Designing a minibinder against a PilZ domain protein

The target is a PilZ domain-containing protein from Gammaproteobacteria, or possibly one domain of it. The site spans a helix near its N terminus, several strands and the neighbouring loops.

Target sequence: MQTTARQYEEKRNFIRMNVDTGITFTKMGGQERHEARCRNLSGAGMLLETKKKLSAGERLRVNIPSDGPNFSPLNATVEVIRVDAIPDLHKFIVGVVIRQIEN

Starting minibinder, 92 residues: GIEFLLSLSDEELDKLRDYYVENKSPDEIFEEMMKMAKFIEKNKLGKSVAIRMAIIIIAFLEAVESGNEEKIKKVVKAYFEFLKKVSKILNQ

Structure prediction before any mutation:
């Protein structure tokens, strides 16, 4: 029997991209805009770098800005799954999964 | 192929989106999205375009894993709106 989780894991392994792009986000239920840098996209989601302390389980609304030919900004709902501090830089490396995309 | 998709008008793409939602399996749609990602890289359409395609693919896999048909439909719609924009970029 082939399960849905096994099929997705195989497909996720095909997606890996090192990126370096600025994004913004808000916490769900909040209005304050925070800055982050997206360092990596993969089948597991996004790897963000930010000065904002976050906790696993938090949901964020991420805005990926349009910086090319006439794309609208892309919004997505993500969930924090991992937070690692970088104390010397006063920053956090945050792993998030993409839960939903908005048009 | 991919070049055929990018030759379609916005109206034709809307009809094809509806056909995909009703008739194509998630595996078929995923494979096409991966071919589109390769096309974007091969044709050097830009990092912003590539990032957006990657996010769409990741969101698609998450929607399919969730089993939520409305989430799947939303991502397929986002993909087809993206195709309209890629077509315009090719004409610049």
């Amino acid at each position: 029997m082939q399960t849905t989780a096994r099929q997705y894991e195989e497909k996720r392994n095909f997606i890996r991209m090192n990126v370096d792009t600025g994004i913004t986000f808000t916490k769900m239920g909040g209005q304050e805009r925070h800055e982050a840098r997206c360092r990596n996209l993969s089948g597991a989601g996004m790897l963000l770098e930010t000065k904002k302390k976050l906790s696993a389980g938090e949901r964020l609304r991420v805005n990926i800005p349009s910086d090319g030919p006439n794309f609208s900004p892309l919004n997505a709902t993500v969930e924090v799954i991992r937070v690692d501090a970088i104390p010397d830089l006063h920053k956090f490396i945050v792993g998030v999964v993409i839960r939903q995309i908005e048009n | 192929g991919i070049e055929f998709l990018l030759s379609l008008s916005d109206e034709e793409l809307d009809k094809l989106r509806d056909y995909y939602v009703e008739n194509k399996s998630p595996d078929e749609i995923f494979e096409e999205m991966m071919k589109m990602a390769k096309f974007i890289e091969k044709n050097k359409l830009g990092k912003s375009v590539a990032i957006r395609m990657a996010i769409i693919i990741i969101a698609f896999l998450e929607a399919v894993e969730s089993g939520n048909e409305e989430k799947i439909k939303k991502v397929v719609k986002a993909y087809f709106e993206f195709l309209k924009k890629v077509s315009k970029i090719l004409n610049q």

Each step makes one or more swaps in the parent, meaning the best design so far, and is compared with it. Every structure here, and every gain, loss or tie, is computed rather than measured.

Binder E62 forms salt bridges with target R12 and R99, while binder A78 only grazes target N103. Do E62D and A78F weaken or strengthen the predicted association? They strengthen it, and this design becomes the parent. D62 keeps the bridge to R99, and F78 rests against target L74, I101, E102 and N103. The ring plausibly covers a hydrophobic patch that alanine cannot reach, though this step does not separate the swaps.

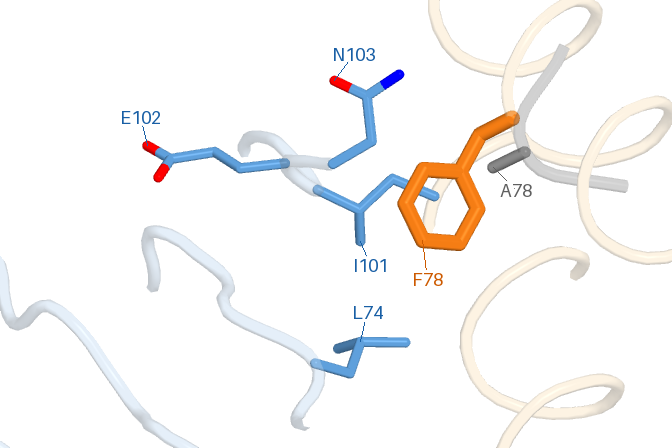
A78F beside target L74, I101, E102 and N103, with the old side chain gray, the new one orange and target residues blue. Here and below, any dashes link polar atoms that lie close in one sampled model; a bond that most other predictions lack is treated as absent in the text.

Binder A59 touches target I101, next to the patch under binder F78. Would A59L with F78D hurt the binder's grip? Yes, it is expected to weaken binding, so the parent stays. L59 reaches target I98, Q100 and I101, but D78 hardly meets I101, and binder D62 loses its salt bridge. A carboxylate is probably a poor cover for a nonpolar patch, and the larger leucine may also disturb its neighbours.

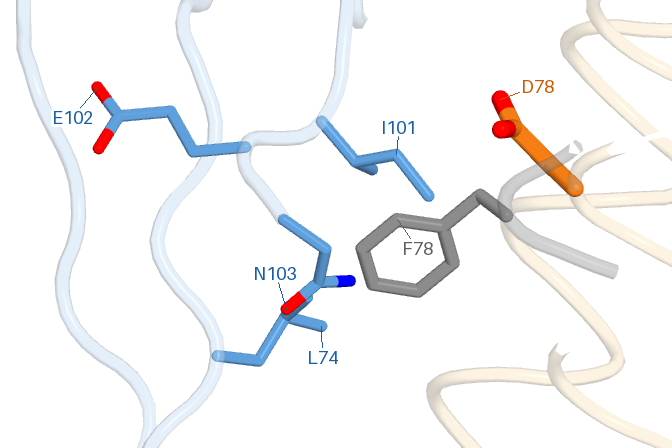
F78D with target L74, I101, E102 and N103.

Binder A54 lightly brushes target M17 and L41. True or false: A54G makes a weaker binder. True, predicted binding falls, and the swap is dropped. Glycine brushes the same residues, so the local contacts do not explain the loss. Its flexibility may destabilize helix 4, which lies along the site.

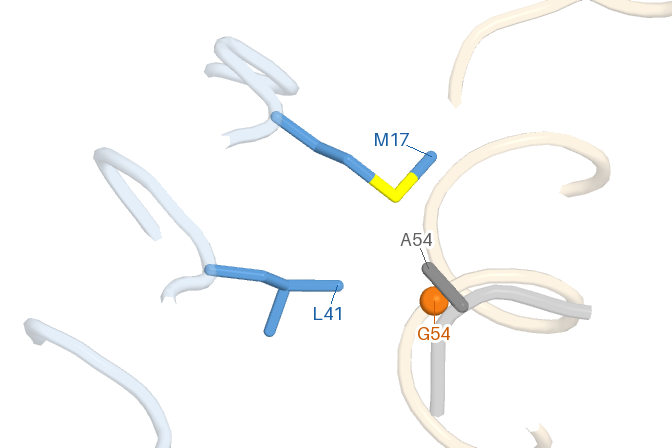
A54G near target M17 and L41.

Binder I58 sits against target I15, L41, S42 and I98. Does I58G weaken or strengthen the association? It strengthens it in the model, and the swap is carried forward. G58 only skims target R12 and I98, but new contacts appear elsewhere: binder M34 with target I15, binder A37 with target M17, and binder K47 with target D20. Removing the side chain may let helices 3 and 4 settle more comfortably onto the target.

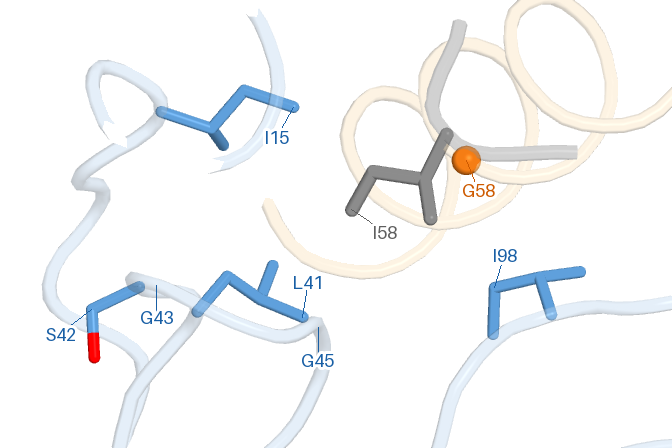
I58G among target I15, L41, S42, G43, G45 and I98.

Binder R52 hydrogen-bonds to the backbone of target P65 and S72 and lies against F71 and L74. Binder I55 nestles among target I64, L74, I98 and I101. Would R52D with I55K hurt the grip? Yes, predicted binding is far weaker, and neither is kept. The binder shifts, D52 has no lasting contact, and K55 retains only L74 and I101. Aspartate cannot donate arginine's hydrogen bonds, and lysine brings charge into a hydrophobic patch, so both probably contribute.

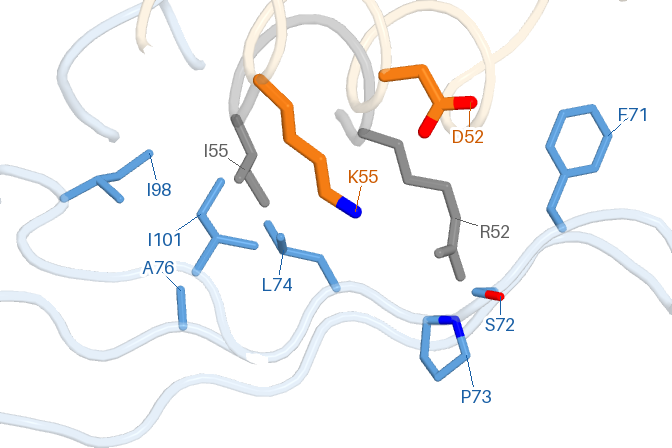
I55K and R52D with target F71, S72, P73, L74, A76, I98 and I101.

In helix 5, binder F78 covers target L74 and I101, and binder K85 leans on target F71. True or false: F78M with K85H makes a weaker binder. True, it is predicted to be much weaker, and the parent stands. M78 touches I101 and N103 but misses L74, while H85 keeps F71 and adds a hydrogen bond to the backbone of target N70. Losing the ring over L74 is a plausible cause, though histidine may share the blame.

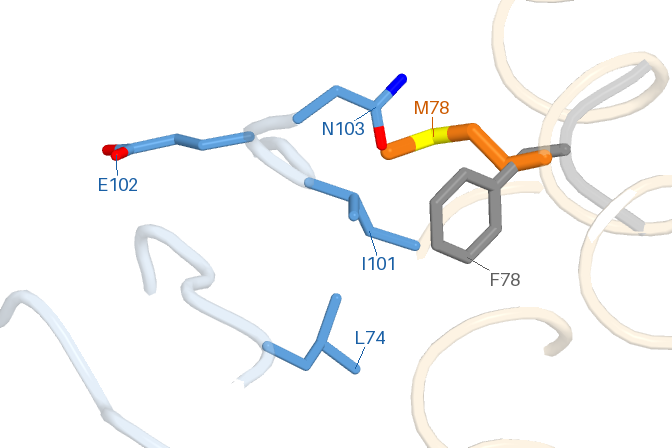
F78M beside target L74, I101, E102 and N103.

Binder D62 pairs with target R99, and binder F78 spans target L74 and I101. Do D62E and F78L weaken or strengthen the modelled association? They weaken it greatly and are discarded. E62 adds a salt bridge to target R12, but L78 reaches only I101. Again a smaller residue at binder position 78 leaves L74, suggesting that an extra ion pair cannot replace the aromatic packing.

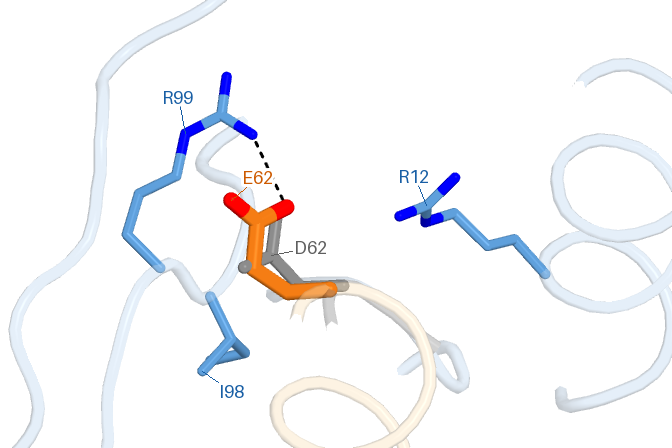
D62E near target R12, I98 and R99.

Binder D27 hydrogen-bonds to target Q7 and Y8, and binder R52 holds the target backbone at P65 and S72. Would D27V with R52W hurt the grip? Yes, computed binding drops sharply, so the parent remains. V27 makes no steady contact. W52 still lies against target F71 and L74 but lacks the backbone hydrogen bonds, which hints that bulk alone cannot do arginine's job.

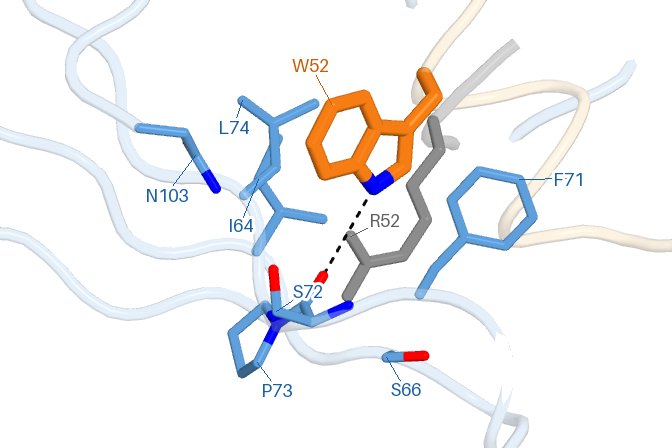
R52W with target I64, S66, F71, S72, P73, L74 and N103.

Binder K24 sits in a loop with no lasting target contact, while binder D27 bonds to target Q7 and Y8. True or false: K24R with D27R makes a weaker binder. False; predicted binding barely shifts, and the parent is retained. Neither arginine engages the target steadily. The bonds from D27 therefore look dispensable, which points to R52W as the likelier cause of the previous loss.

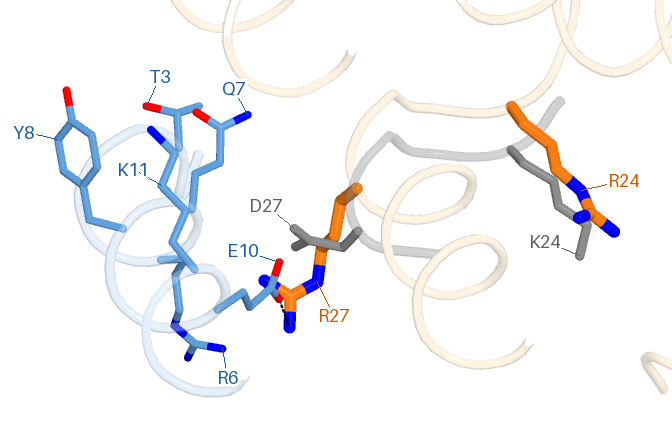
D27R and K24R with target T3, R6, Q7, Y8, E10 and K11.

Binder F30 rests on target K11 and I15, and binder G58 just skims target R12 and I98. Do F30E and G58A weaken or strengthen the association? They are predicted to weaken it and are not kept. E30 forms a salt bridge with K11 but leaves I15, while A58 meets target G43. The cost may come from lost hydrophobic cover, from a methyl group pressing on the target, or both.

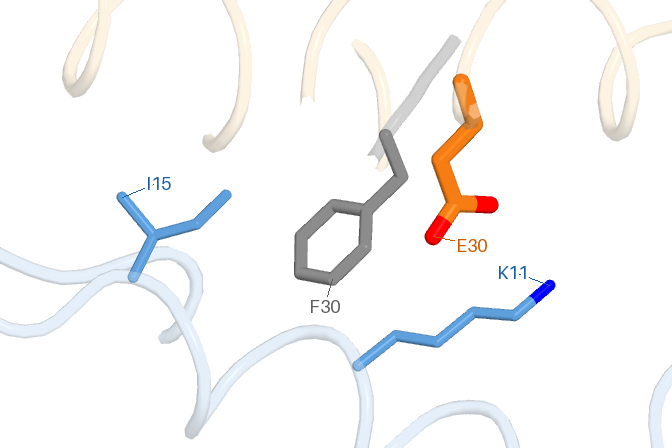
F30E beside target K11 and I15.

Binder D62 forms a salt bridge with target R99, whose backbone accepts a hydrogen bond from binder K71. Would D62Q with K71W hurt the grip? Yes, modelled binding weakens, leaving the parent in place. Q62 offers R99 a hydrogen bond instead of an ion pair, and W71 trades the backbone bond for contact with target Q100. Both changes plausibly loosen the hold around R99.

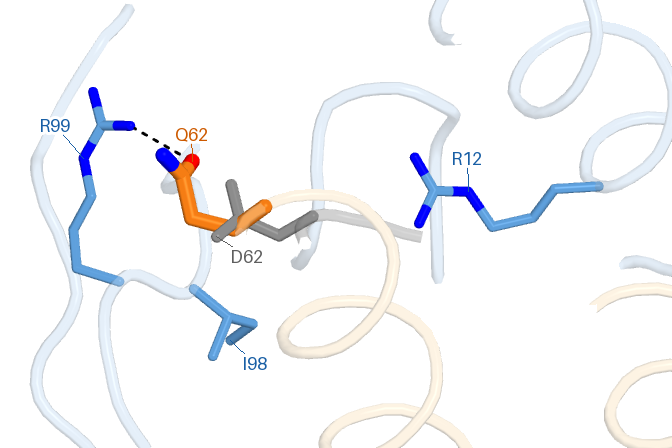
D62Q near target R12, I98 and R99.

Binder E41 grazes target R16, M17 and N18, and binder G58 scarcely reaches target R12 and I98. True or false: E41V with G58Y makes a weaker binder. True, by a wide predicted margin, and both are dropped. V41 only brushes M17. Y58 contacts target R12, I15, L41, G45 and I98 and hydrogen-bonds to the backbone of S42. Despite these contacts, the ring may act as a wedge, although the valine's share is unknown.

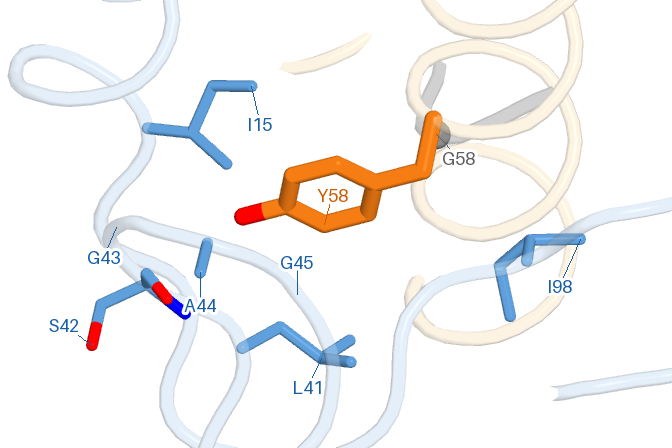
G58Y among target I15, L41, S42, G43, A44, G45 and I98.

Binder L61 lies against target Y8 and R12. Does L61K weaken or strengthen the predicted association? It does neither, and the parent is unchanged. K61 makes only glancing contact with target N13, G43 and A44, while binder K38 picks up target F14. The leucine's packing seems either minor or offset by adjustments nearby.

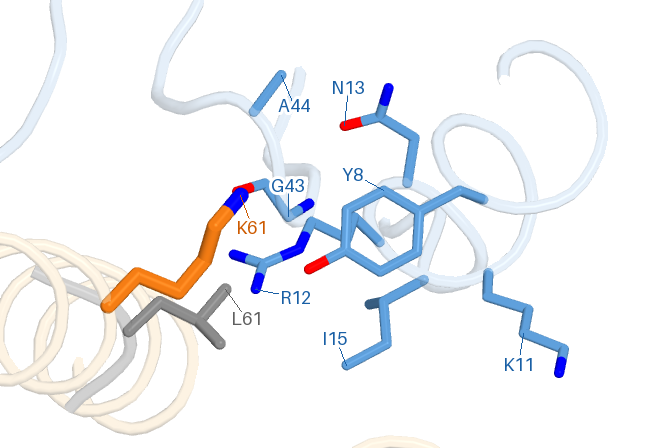
L61K with target Y8, K11, R12, N13, I15, G43 and A44.

Binder R52 bonds to the target backbone at P65 and S72, and binder F78 covers target L74 and I101. Would R52A with F78L hurt the grip? Yes, it is expected to weaken binding severely, and the pair is discarded. The binder can no longer be placed reliably, so its new contacts cannot be read. The swaps probably remove polar and hydrophobic anchors together.

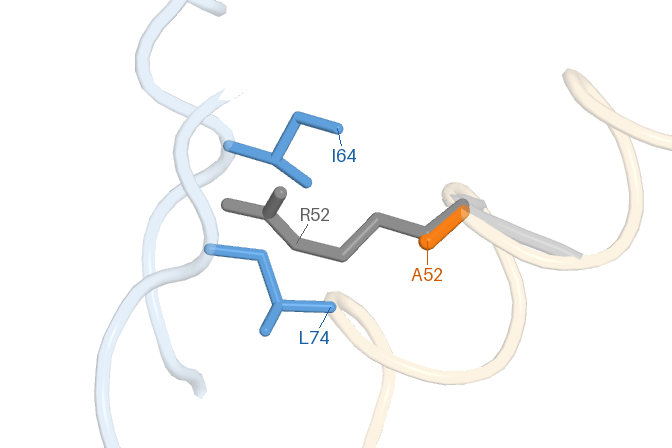
R52A with target I64 and L74, the old binder superimposed on the new pose.

Binder A37 touches target M17, and binder R52 lies along target F71 and L74 while bonding to the nearby backbone. True or false: A37R with R52M makes a weaker binder. True, the prediction is far weaker, and the parent stays. Again no trustworthy arrangement emerges, this time with binder F78 intact. Methionine lacks arginine's hydrogen-bond donors, a likely cause, though R37 could also crowd the interface.

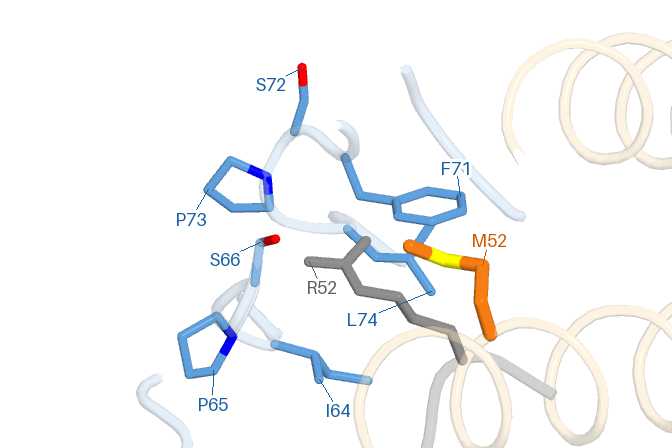
R52M with target I64, P65, S66, F71, S72, P73 and L74.

Binder K71 bonds to the backbone of target R99, and binder K85 leans on target F71. Do K71Q and K85W weaken or strengthen the computed association? They weaken it greatly, and neither goes forward. Q71 merely brushes target Q100 and I101. W85 still touches target F71, but binder V49 and I89 lose contact with that ring. Tryptophan may disrupt the cradle around it, with the lost backbone bond perhaps adding to the cost.

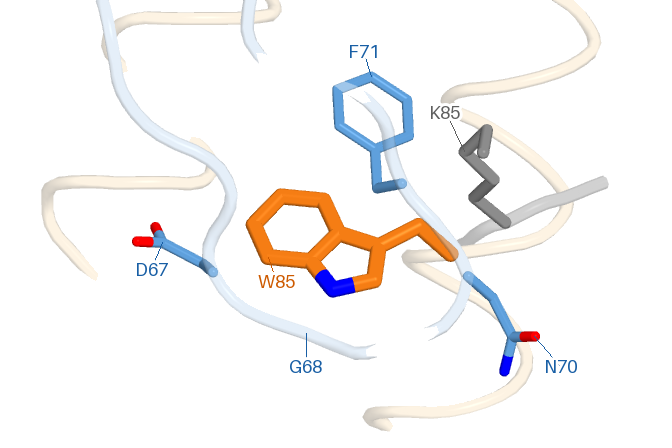
K85W beside target D67, G68, N70 and F71.

Binder A50 is just within reach of target M17, V19 and L41, while binder S66 has no steady partner. Would A50L with S66K hurt the grip? No, it improves predicted binding, and this design becomes the parent. L50 settles against target M17, and binder K71 moves its hydrogen bond to target Q100. K66 sits near the like charges of target R59 and R99, so leucine's hydrophobic contact is the easier explanation, but neither swap is tested alone.

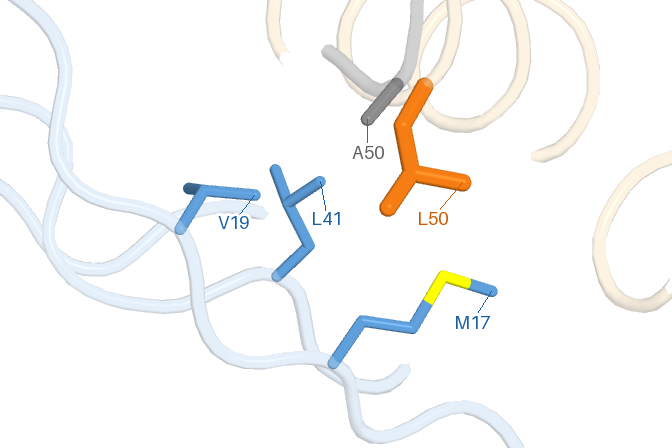
A50L near target M17, V19 and L41.

In this parent, binder D27 hydrogen-bonds to target Y8, and binder G58 grazes target A44 and I98. True or false: D27A with G58F makes a weaker binder. True, modelled binding declines, and the swaps are dropped. A27 keeps its backbone bond to Y8. F58 contacts target I15, L41, S42, G43, G45 and I98, while binder L50 loses target M17. Since D27 appeared dispensable earlier, bulk at binder position 58 is the likelier problem.

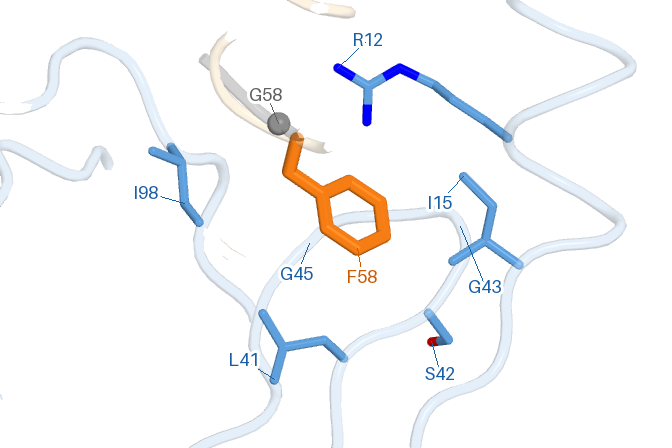
G58F among target R12, I15, L41, S42, G43, G45 and I98.

Binder M34 rests on target F14 and I15. Does M34I weaken or strengthen the association? It does neither in the prediction, so the parent is kept. I34 holds I15 but leaves F14, and binder E41 gains contact with target M17. Either hydrophobic side chain seems adequate here.

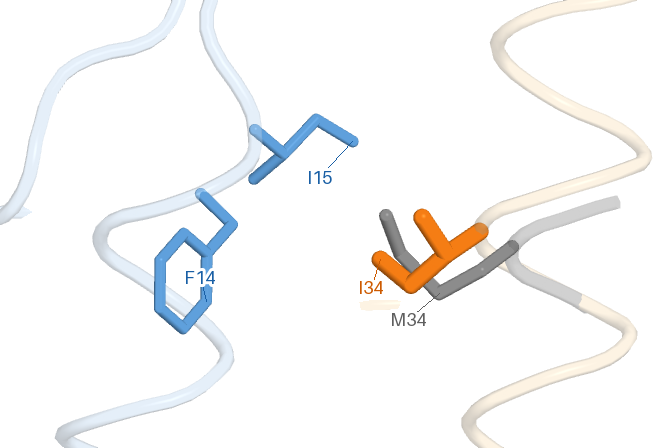
M34I beside target F14 and I15.

The best design overall carries A50L, I58G, E62D, S66K and A78F. It is predicted to bind far better than the start, and its interface is modelled with confidence.

Final sequence: GIEFLLSLSDEELDKLRDYYVENKSPDEIFEEMMKMAKFIEKNKLGKSVLIRMAIIIGAFLDAVEKGNEEKIKKVVKFYFEFLKKVSKILNQ

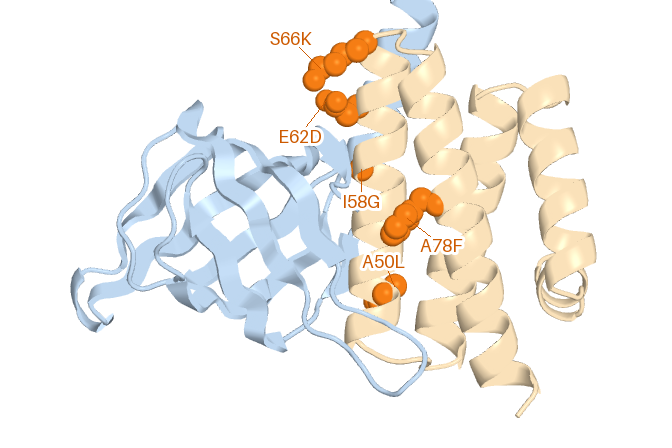
The final complex, with the target pale blue, the binder pale orange and side chains that differ from the start as orange spheres.

The predictions favor arginine at binder position 52, bonding to the backbone of target P65 and S72, and phenylalanine at binder position 78, covering target L74 and I101. Every replacement of either fares worse, though always alongside another swap. They also favor a hydrophobic binder I55 on the same patch, an acidic binder residue 62 facing target R99, and an undisturbed cradle of binder V49, F82, K85 and I89 around target F71.

Along binder helix 4, the predictions prefer glycine at 58, alanine over glycine at 54, and probably leucine at 50. Binder positions 24, 27, 34 and 61 each tolerate some change. The changes to avoid appear to be bulk at 58 or 85, charge at 55 or 78, and any residue at 52 that gives up the backbone hydrogen bonds.